# A minibinder against a Crp-type helix-turn-helix protein

The target is an HTH Crp-type domain-containing protein from Candidatus Levybacteria, possibly represented here by a single domain.

Target sequence: MERINRGLCRVTYPYREHLVFSDAYRRVISVLLYIAKHFGKKNSKGIFIQHRFTQQDIATLVGVARETASNEMVKLEKKGLVKYVDHLMLFESIKKLNSELSSNHAKL

Starting design: EESEFIVDNDKFYLRIDGKLNPVEGNIPLKANSSSQFRIFDGKKWYRVGAVWLDKKTLLYSYRDDKGDLVFYTAKLVKKIKQ

Predicted complex (target, then binder):
């Protein structure tokens, strides 16, 4: 795994108004993309995260309630965009995760 | 790109892009913990979410003036050097 600079990783909202579900969902995806880029290790199945990030950790980084983050993570799990192996996150396709961010953003 | 979480005489600071930002809030210095606190950039307060990845490494995020969610990784430093 390439060690990435610990600098800034941006996700831009073109509108600060509402899309409440979209806003929380995109924020969760951006946190996961940051985590994958900076703490992920590539293996035969994708990008594996060796640090355990709890639902509360994700909620704290996104700035939402724990239940909100959990609900968005469940959506991502059901879509196969994130999986858990022994409580650790696995991203089988960062490309698909990134596309999910762009697709939702473009539908404003 | 380098960030530091600084502890000096029971006061906390976050150095972001070379600039020192006072921290307000209760921040446990404990591995695998998460917390929310505020930082002051000299003009306004920002709400920050943070996770200690280990005893020395803090992952944190906040919304900047443009509304973008920005992320940093900081190292723990127990004293400000003059």

All structures and binding effects described here are computed, and none is measured.

The 82-residue binder lays a face of β-strands against target helices and loops. Binder V51, L53, L59 and F71 cover a largely hydrophobic patch that includes target V31, Y34, F39, F53 and L61. Binder S61 hydrogen-bonds to the backbone of target L61, and binder T73 to target Y34. Binder R63 forms a salt bridge with target D23, while binder D64 and D68 pair with target R10.

Every change is made in the binder. Each mutant derives from, and is compared with, the parent sequence, meaning the best design up to that point.

## 1. V51→M and G67→N

This mutant is predicted to perform worse than the parent sequence. On strand 5, V51 rests against target D57 and L61, whereas methionine trades L61 for target F53. Binder L59 loses target F39 and F53, so the longer side chain may disturb its neighbours, although new hydrogen bonds form elsewhere. N67 gives up glycine's faint contact with target Y13.

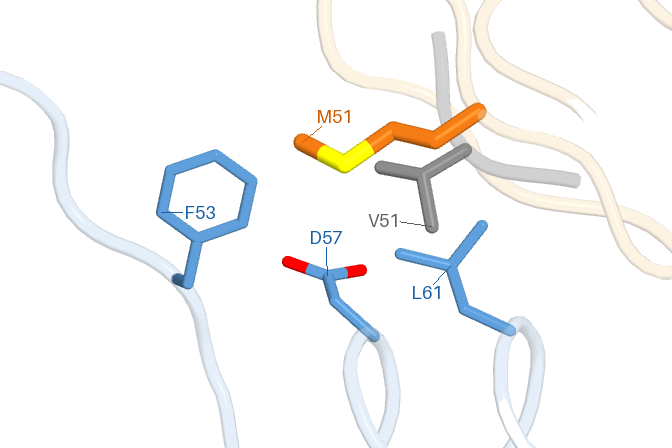
V51→M beside target F53, D57 and L61, with the old side chain gray, the new one orange and target residues blue. These views use one predicted model apiece and draw its polar contacts as dashes; the text goes by what most predictions agree on, which may be fewer bonds.

## 2. N32→S and F71→A

The modelled grip on the target loosens. The ring of F71, on strand 7, spans target C9, S30, V31 and Y34, but alanine reaches only Y34 and the binder shifts. Lost hydrophobic cover is a likely cause, though S32 also drops a marginal contact with target H51.

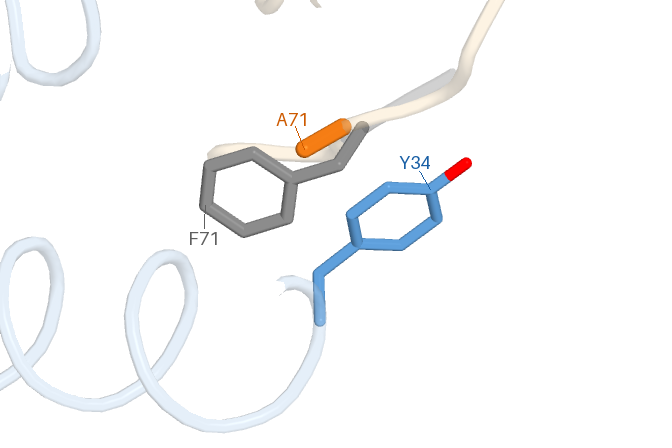
F71→A near target Y34, with the old binder superposed on the new pose.

## 3. D65→Q and L69→E

Relative to the parent sequence, predicted binding is about equivalent. On strand 7, glutamate keeps leucine's contact with target R27 and adds a salt bridge to it, packing against target Y13 and a backbone hydrogen bond with target V11. The cost of desolvating a charge may offset these gains. Loop position 65 makes no lasting contact either way, and the parent sequence is kept.

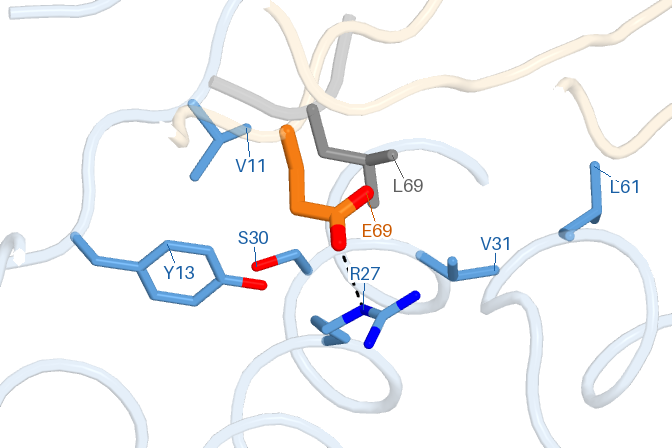
L69→E among target V11, Y13 and R27.

## 4. D68→H and T73→Y

Computed binding is reduced after these two strand 7 changes. Histidine gives up the salt bridge from D68 to target R10 and only grazes target H18 and V20. Tyrosine exchanges the hydrogen bond from T73 to target Y34 for packing against target H38 and F39, and the binder moves. Either polar loss could contribute.

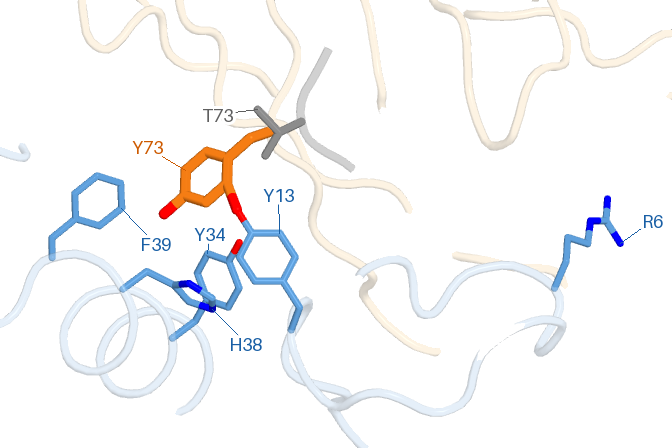
T73→Y near target Y34, H38 and F39.

## 5. L53→E and Y72→M

The mutant is predicted to perform far worse than the parent sequence, and it cannot be placed reliably on the target. L53, on strand 5, normally sits against target F39, H51 and F53, while Y72 touches target L8. A carboxylate among those rings would shed water with little compensation, which makes E53 the likelier cause.

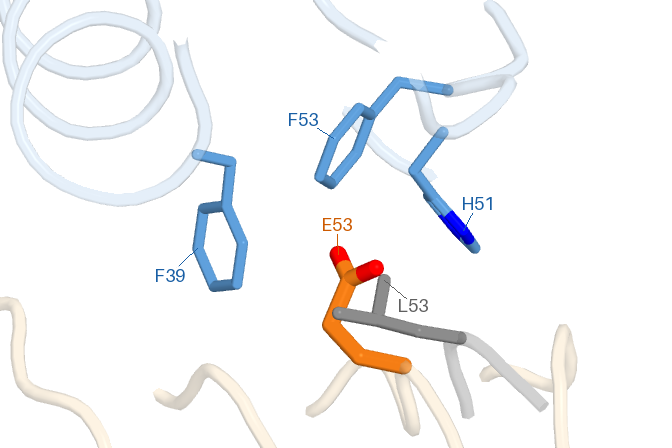
L53→E beside target F39, H51 and F53.

## 6. E1→Y and S61→L

The predicted grip loosens greatly. Serine on strand 6 hydrogen-bonds to the backbone of target L61. Leucine cannot do so and merely brushes target L61 and V62 in a shifted pose. Position 1 loses only glancing contacts with target N5 and R6, so the serine's removal probably matters more.

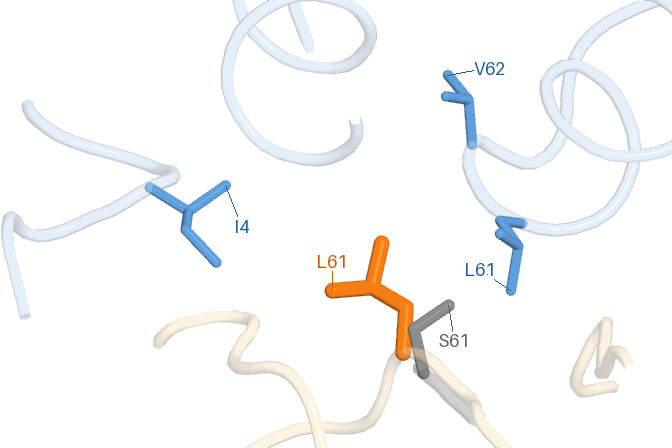
S61→L near target L61 and V62, with the old binder superposed on the new pose.

## 7. E1→D and S61→D

Compared with the parent sequence, modelled binding is much weaker. Aspartate at 61 lies against target L61 without the backbone hydrogen bond, binder T73 loses its bond to target Y34, and D1 has no stable contact. Both replacements of S61 suggest a need for a small hydroxyl, although each comes with a change at position 1.

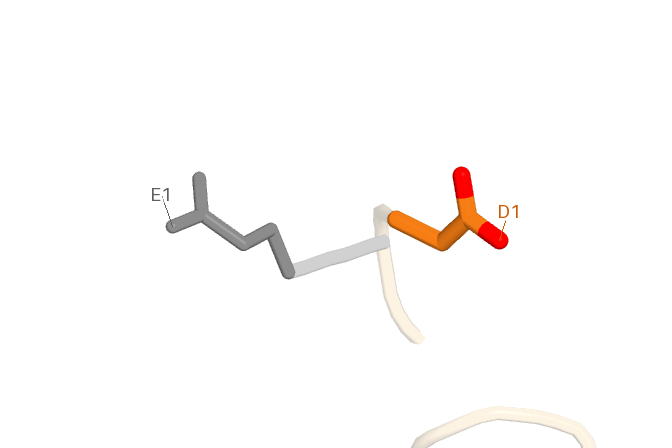
E1→D, with the old binder superposed on the new pose and no target residue near enough to draw.

## 8. L59→E and D65→E

Predicted binding falls sharply, and no dependable pose emerges. L59, on strand 6, lies amid target Y34, F39, F53 and L61, a poor environment for a charge. D65 has no lasting target contact and its replacement is conservative, so the glutamate at 59 is probably responsible.

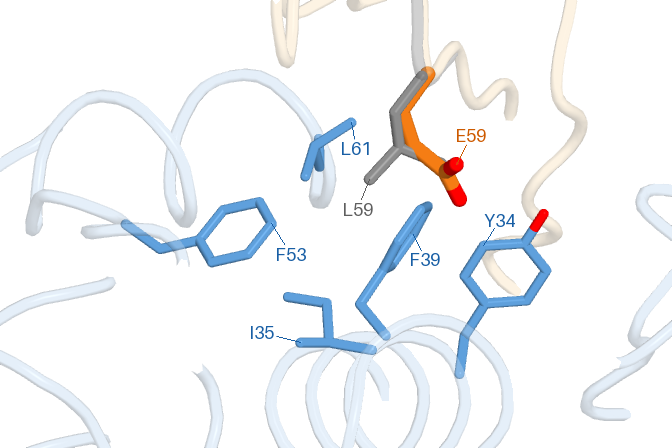
L59→E among target Y34, I35, F39, F53 and L61, with the mutant superposed on the earlier pose.

## 9. A50→S and Y72→K

This mutant is predicted to outperform the parent sequence, and both changes are carried forward. S50, on strand 5, skims target T60 and L61 just as alanine does. On strand 7, lysine gives up tyrosine's packing against target L8 and lightly touches target Y34. The binder shifts, and its T73 loses the hydrogen bond to Y34. These contacts do not explain the gain.

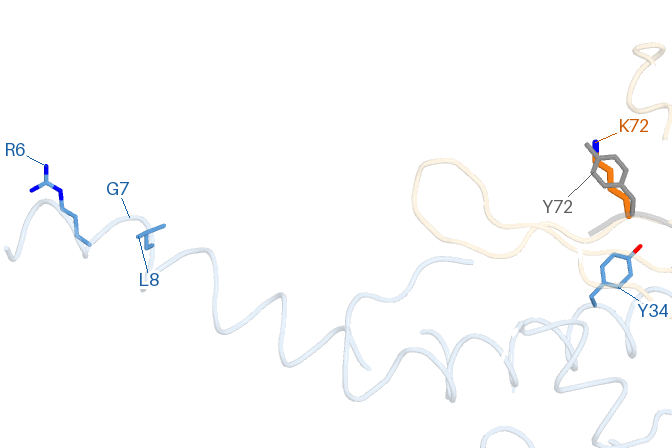
Y72→K near target R6, L8 and Y34.

## 10. Q36→R and L53→M

The modelled grip tightens, and this mutant becomes the parent sequence. On strand 4, Q36 only grazes target T60 and G63, but arginine packs against T60 and hydrogen-bonds to the backbone of target A59 and V64. Its long side chain and multiple donors suit exposed carbonyls near a helix end. M53 keeps leucine's three ring partners and regains a bond from its backbone to target H51, present in the starting design. The pose also shifts, so neither change can take sole credit.

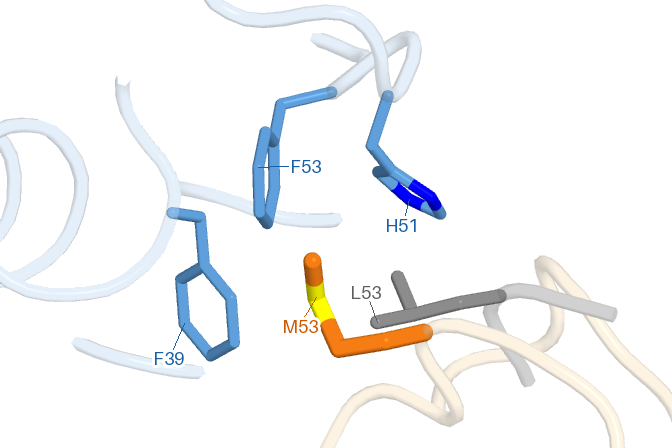
L53→M against target F39, H51 and F53.

## 11. S34→A and Y60→R

Against the parent sequence, the prediction is far weaker binding, with no trustworthy pose. S34, on strand 4, hydrogen-bonds to target D57 and packs against D57 and T60, and alanine lacks the hydroxyl for that bond. Y60 hardly contacts target L61, but arginine there might unsettle the binder's own sheet. The two effects cannot be separated.

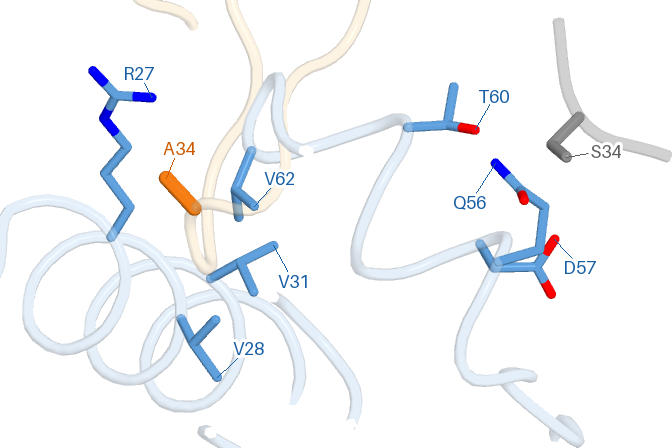
S34→A near target Q56, D57 and T60, with the mutant superposed on the earlier pose.

## 12. R36→M and M53→F

Computed binding declines. Methionine at 36 still lies against target T60 but cannot make arginine's two backbone hydrogen bonds. The binder's new phenylalanine retains the contacts with target F39, H51 and F53. The lost bonds are the visible cost, though a rigid ring at 53 may also fit less comfortably.

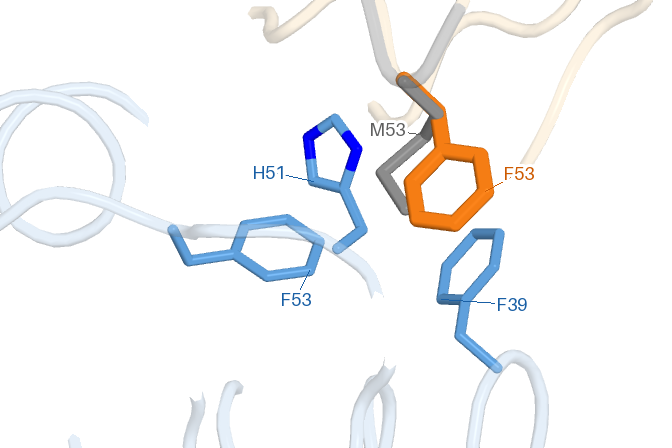
Binder M53→F facing target F39, H51 and F53.

## 13. R36→Y and K72→Y

The mutant is predicted to perform on par with the parent sequence, which is retained. Y36 replaces arginine's hydrogen bonds with packing against target T60 and G63, while position 72 still just brushes target Y34. The pose shifts, and binder T73 gains hydrogen bonds to Y34. Arginine's bonds thus appear dispensable when other contacts compensate.

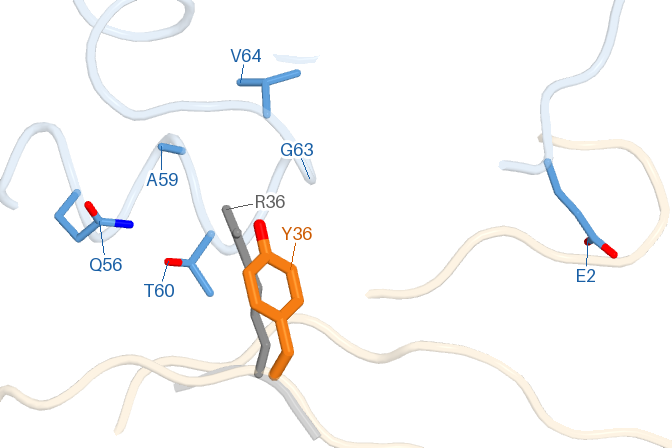
R36→Y near target A59, T60, G63 and V64.

## 14. S34→H and T73→E

The predicted grip slackens. H34 packs against target Q56 and T60 but loses serine's hydrogen bond to target D57. E73 keeps threonine's contact with target F39 and hydrogen-bonds to target Y34, at the price of a charge beside aromatic rings. Both mutants lacking S34 fare worse, which suggests that its bond matters without isolating it.

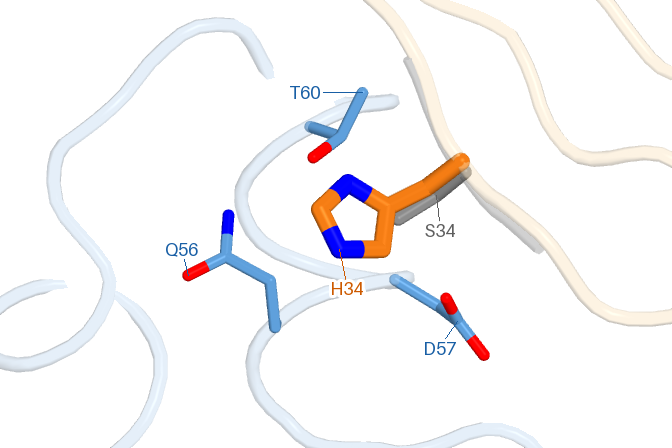
S34→H beside target Q56, D57 and T60.

## 15. M53→L and F71→V

Relative to the parent sequence, modelled binding is stronger, and both changes are adopted. Leucine keeps methionine's contacts with target F39, H51 and F53. V71 lets go of target S30 but holds V31 and Y34. Binder T73 now hydrogen-bonds to Y34 through both backbone and side chain, although it and L59 lose target F39. Valine, which favors β-strands, may let strand 7 settle better while preserving cover that alanine cannot provide.

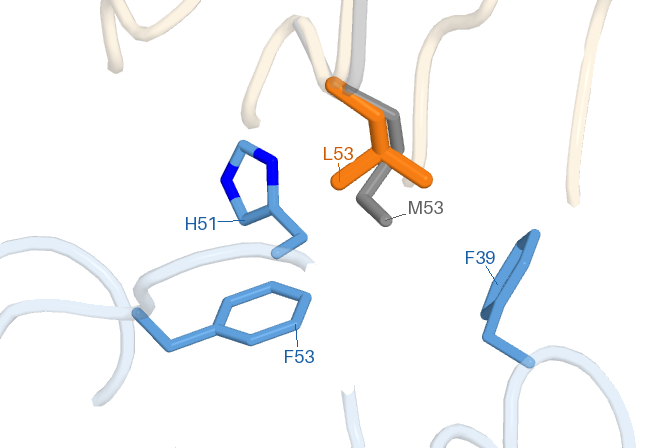
M53→L against target F39, H51 and F53.

## 16. V71→F and T73→V

Predicted binding is reduced. Phenylalanine regains target S30, but V73 loses both hydrogen bonds to target Y34 and only skims Y34 and F39. Binder L59 also loses target I35. Valine is about the size of threonine, which points to the missing hydroxyl, though the larger residue at 71 may share the blame.

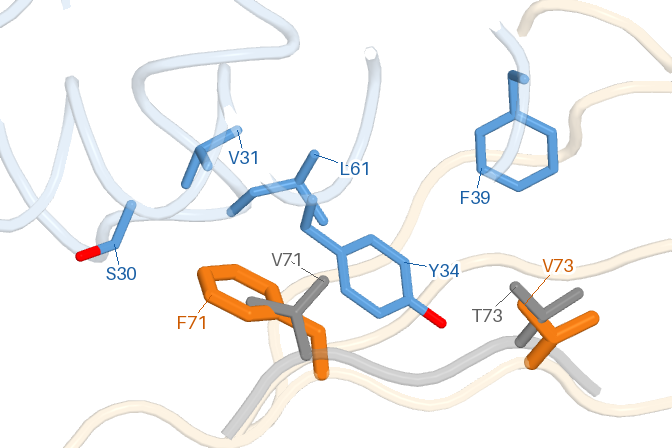
V71→F and T73→V near target S30, V31, Y34 and F39.

## 17. L53→M and R63→M

This mutant is predicted to roughly match the parent sequence, which stays in place. Position 53 keeps the same partners. On strand 6, M63 still lies against target R27 but loses both arginine's salt bridge to target D23 and its like-charge proximity to R27. The lost attraction and the relieved repulsion may cancel.

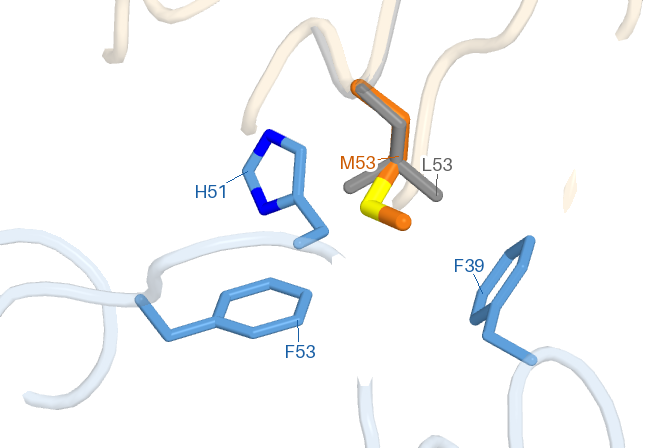
L53→M beside target F39, H51 and F53, with the old binder superposed on the new pose.

## 18. V71→F and T73→L

The computed grip weakens. F71 again reaches target S30, while leucine at 73 makes only slight contact with target Y34 and F39 and forms neither of threonine's hydrogen bonds. A larger hydrophobic side chain does not seem to replace those bonds. Because mutant 16 also carries F71, the two positions remain unseparated.

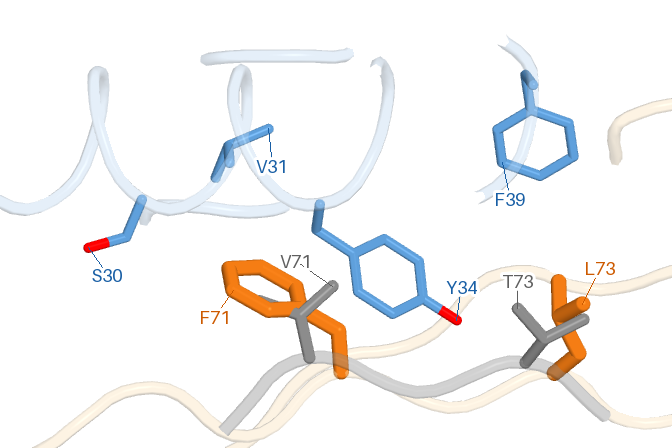
V71→F and T73→L near target S30, V31, Y34 and F39.

## 19. S35→L and G49→N

Compared with the parent sequence, predicted binding is weaker, and neither change is kept. L35, on strand 4, touches target T60 as lightly as serine does. On strand 5, N49 packs against T60 where glycine only grazes it. Binder R36 loses both T60 and its bond to the backbone of target V64, so the added bulk may displace it.

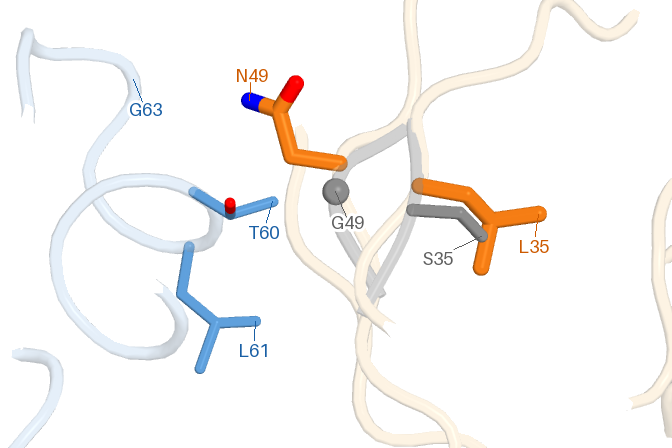
G49→N and S35→L near target T60, L61 and G63.

## The resulting design

The best design overall is mutant 15, which differs from the start by Q36→R, A50→S, F71→V and Y72→K. It is predicted to bind far better than the starting design, and its interface is modelled with confidence.

Final sequence: EESEFIVDNDKFYLRIDGKLNPVEGNIPLKANSSSRFRIFDGKKWYRVGSVWLDKKTLLYSYRDDKGDLVVKTAKLVKKIKQ

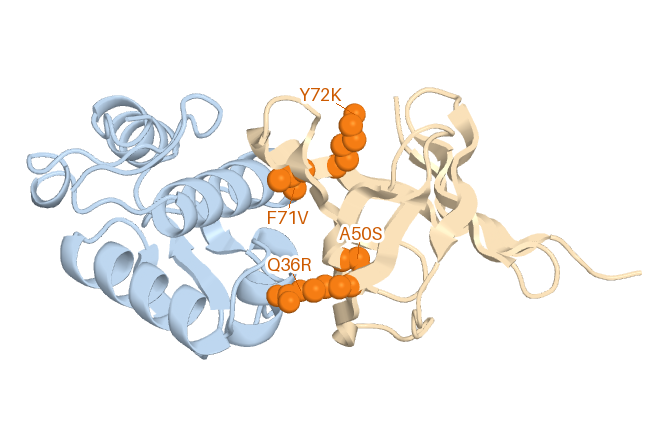
The final complex, with the target pale blue, the binder pale orange and side chains that differ from the start as orange spheres.

## What the predictions favor

Since the changes come in pairs, preferences at single positions are inferences. The predictions favor a centre of medium-sized aliphatic side chains. Binder V51 meets target D57 and L61, and leucine or methionine at 53 meets target F39, H51 and F53. Binder L59 covers target Y34, I35, F53 and L61, while V71 covers target V31 and Y34.

Around this centre they favor three small hydroxyl residues: binder S34 for target D57, S61 for the backbone of target L61, and T73 for target Y34. Position 36 suits arginine bonding to the backbone of target A59 and V64, with tyrosine a possible alternative. Near target R27, positions 63 and 69 appear to accept charged or hydrophobic side chains, and an extra salt bridge brings no evident gain.

The predictions argue most strongly against acidic residues at binder positions 53, 59 and 61 and against removing the hydroxyls at 34 and 61. They also disfavor replacing T73, shrinking position 71 to alanine, and adding bulk at 35 and 49 beside target T60.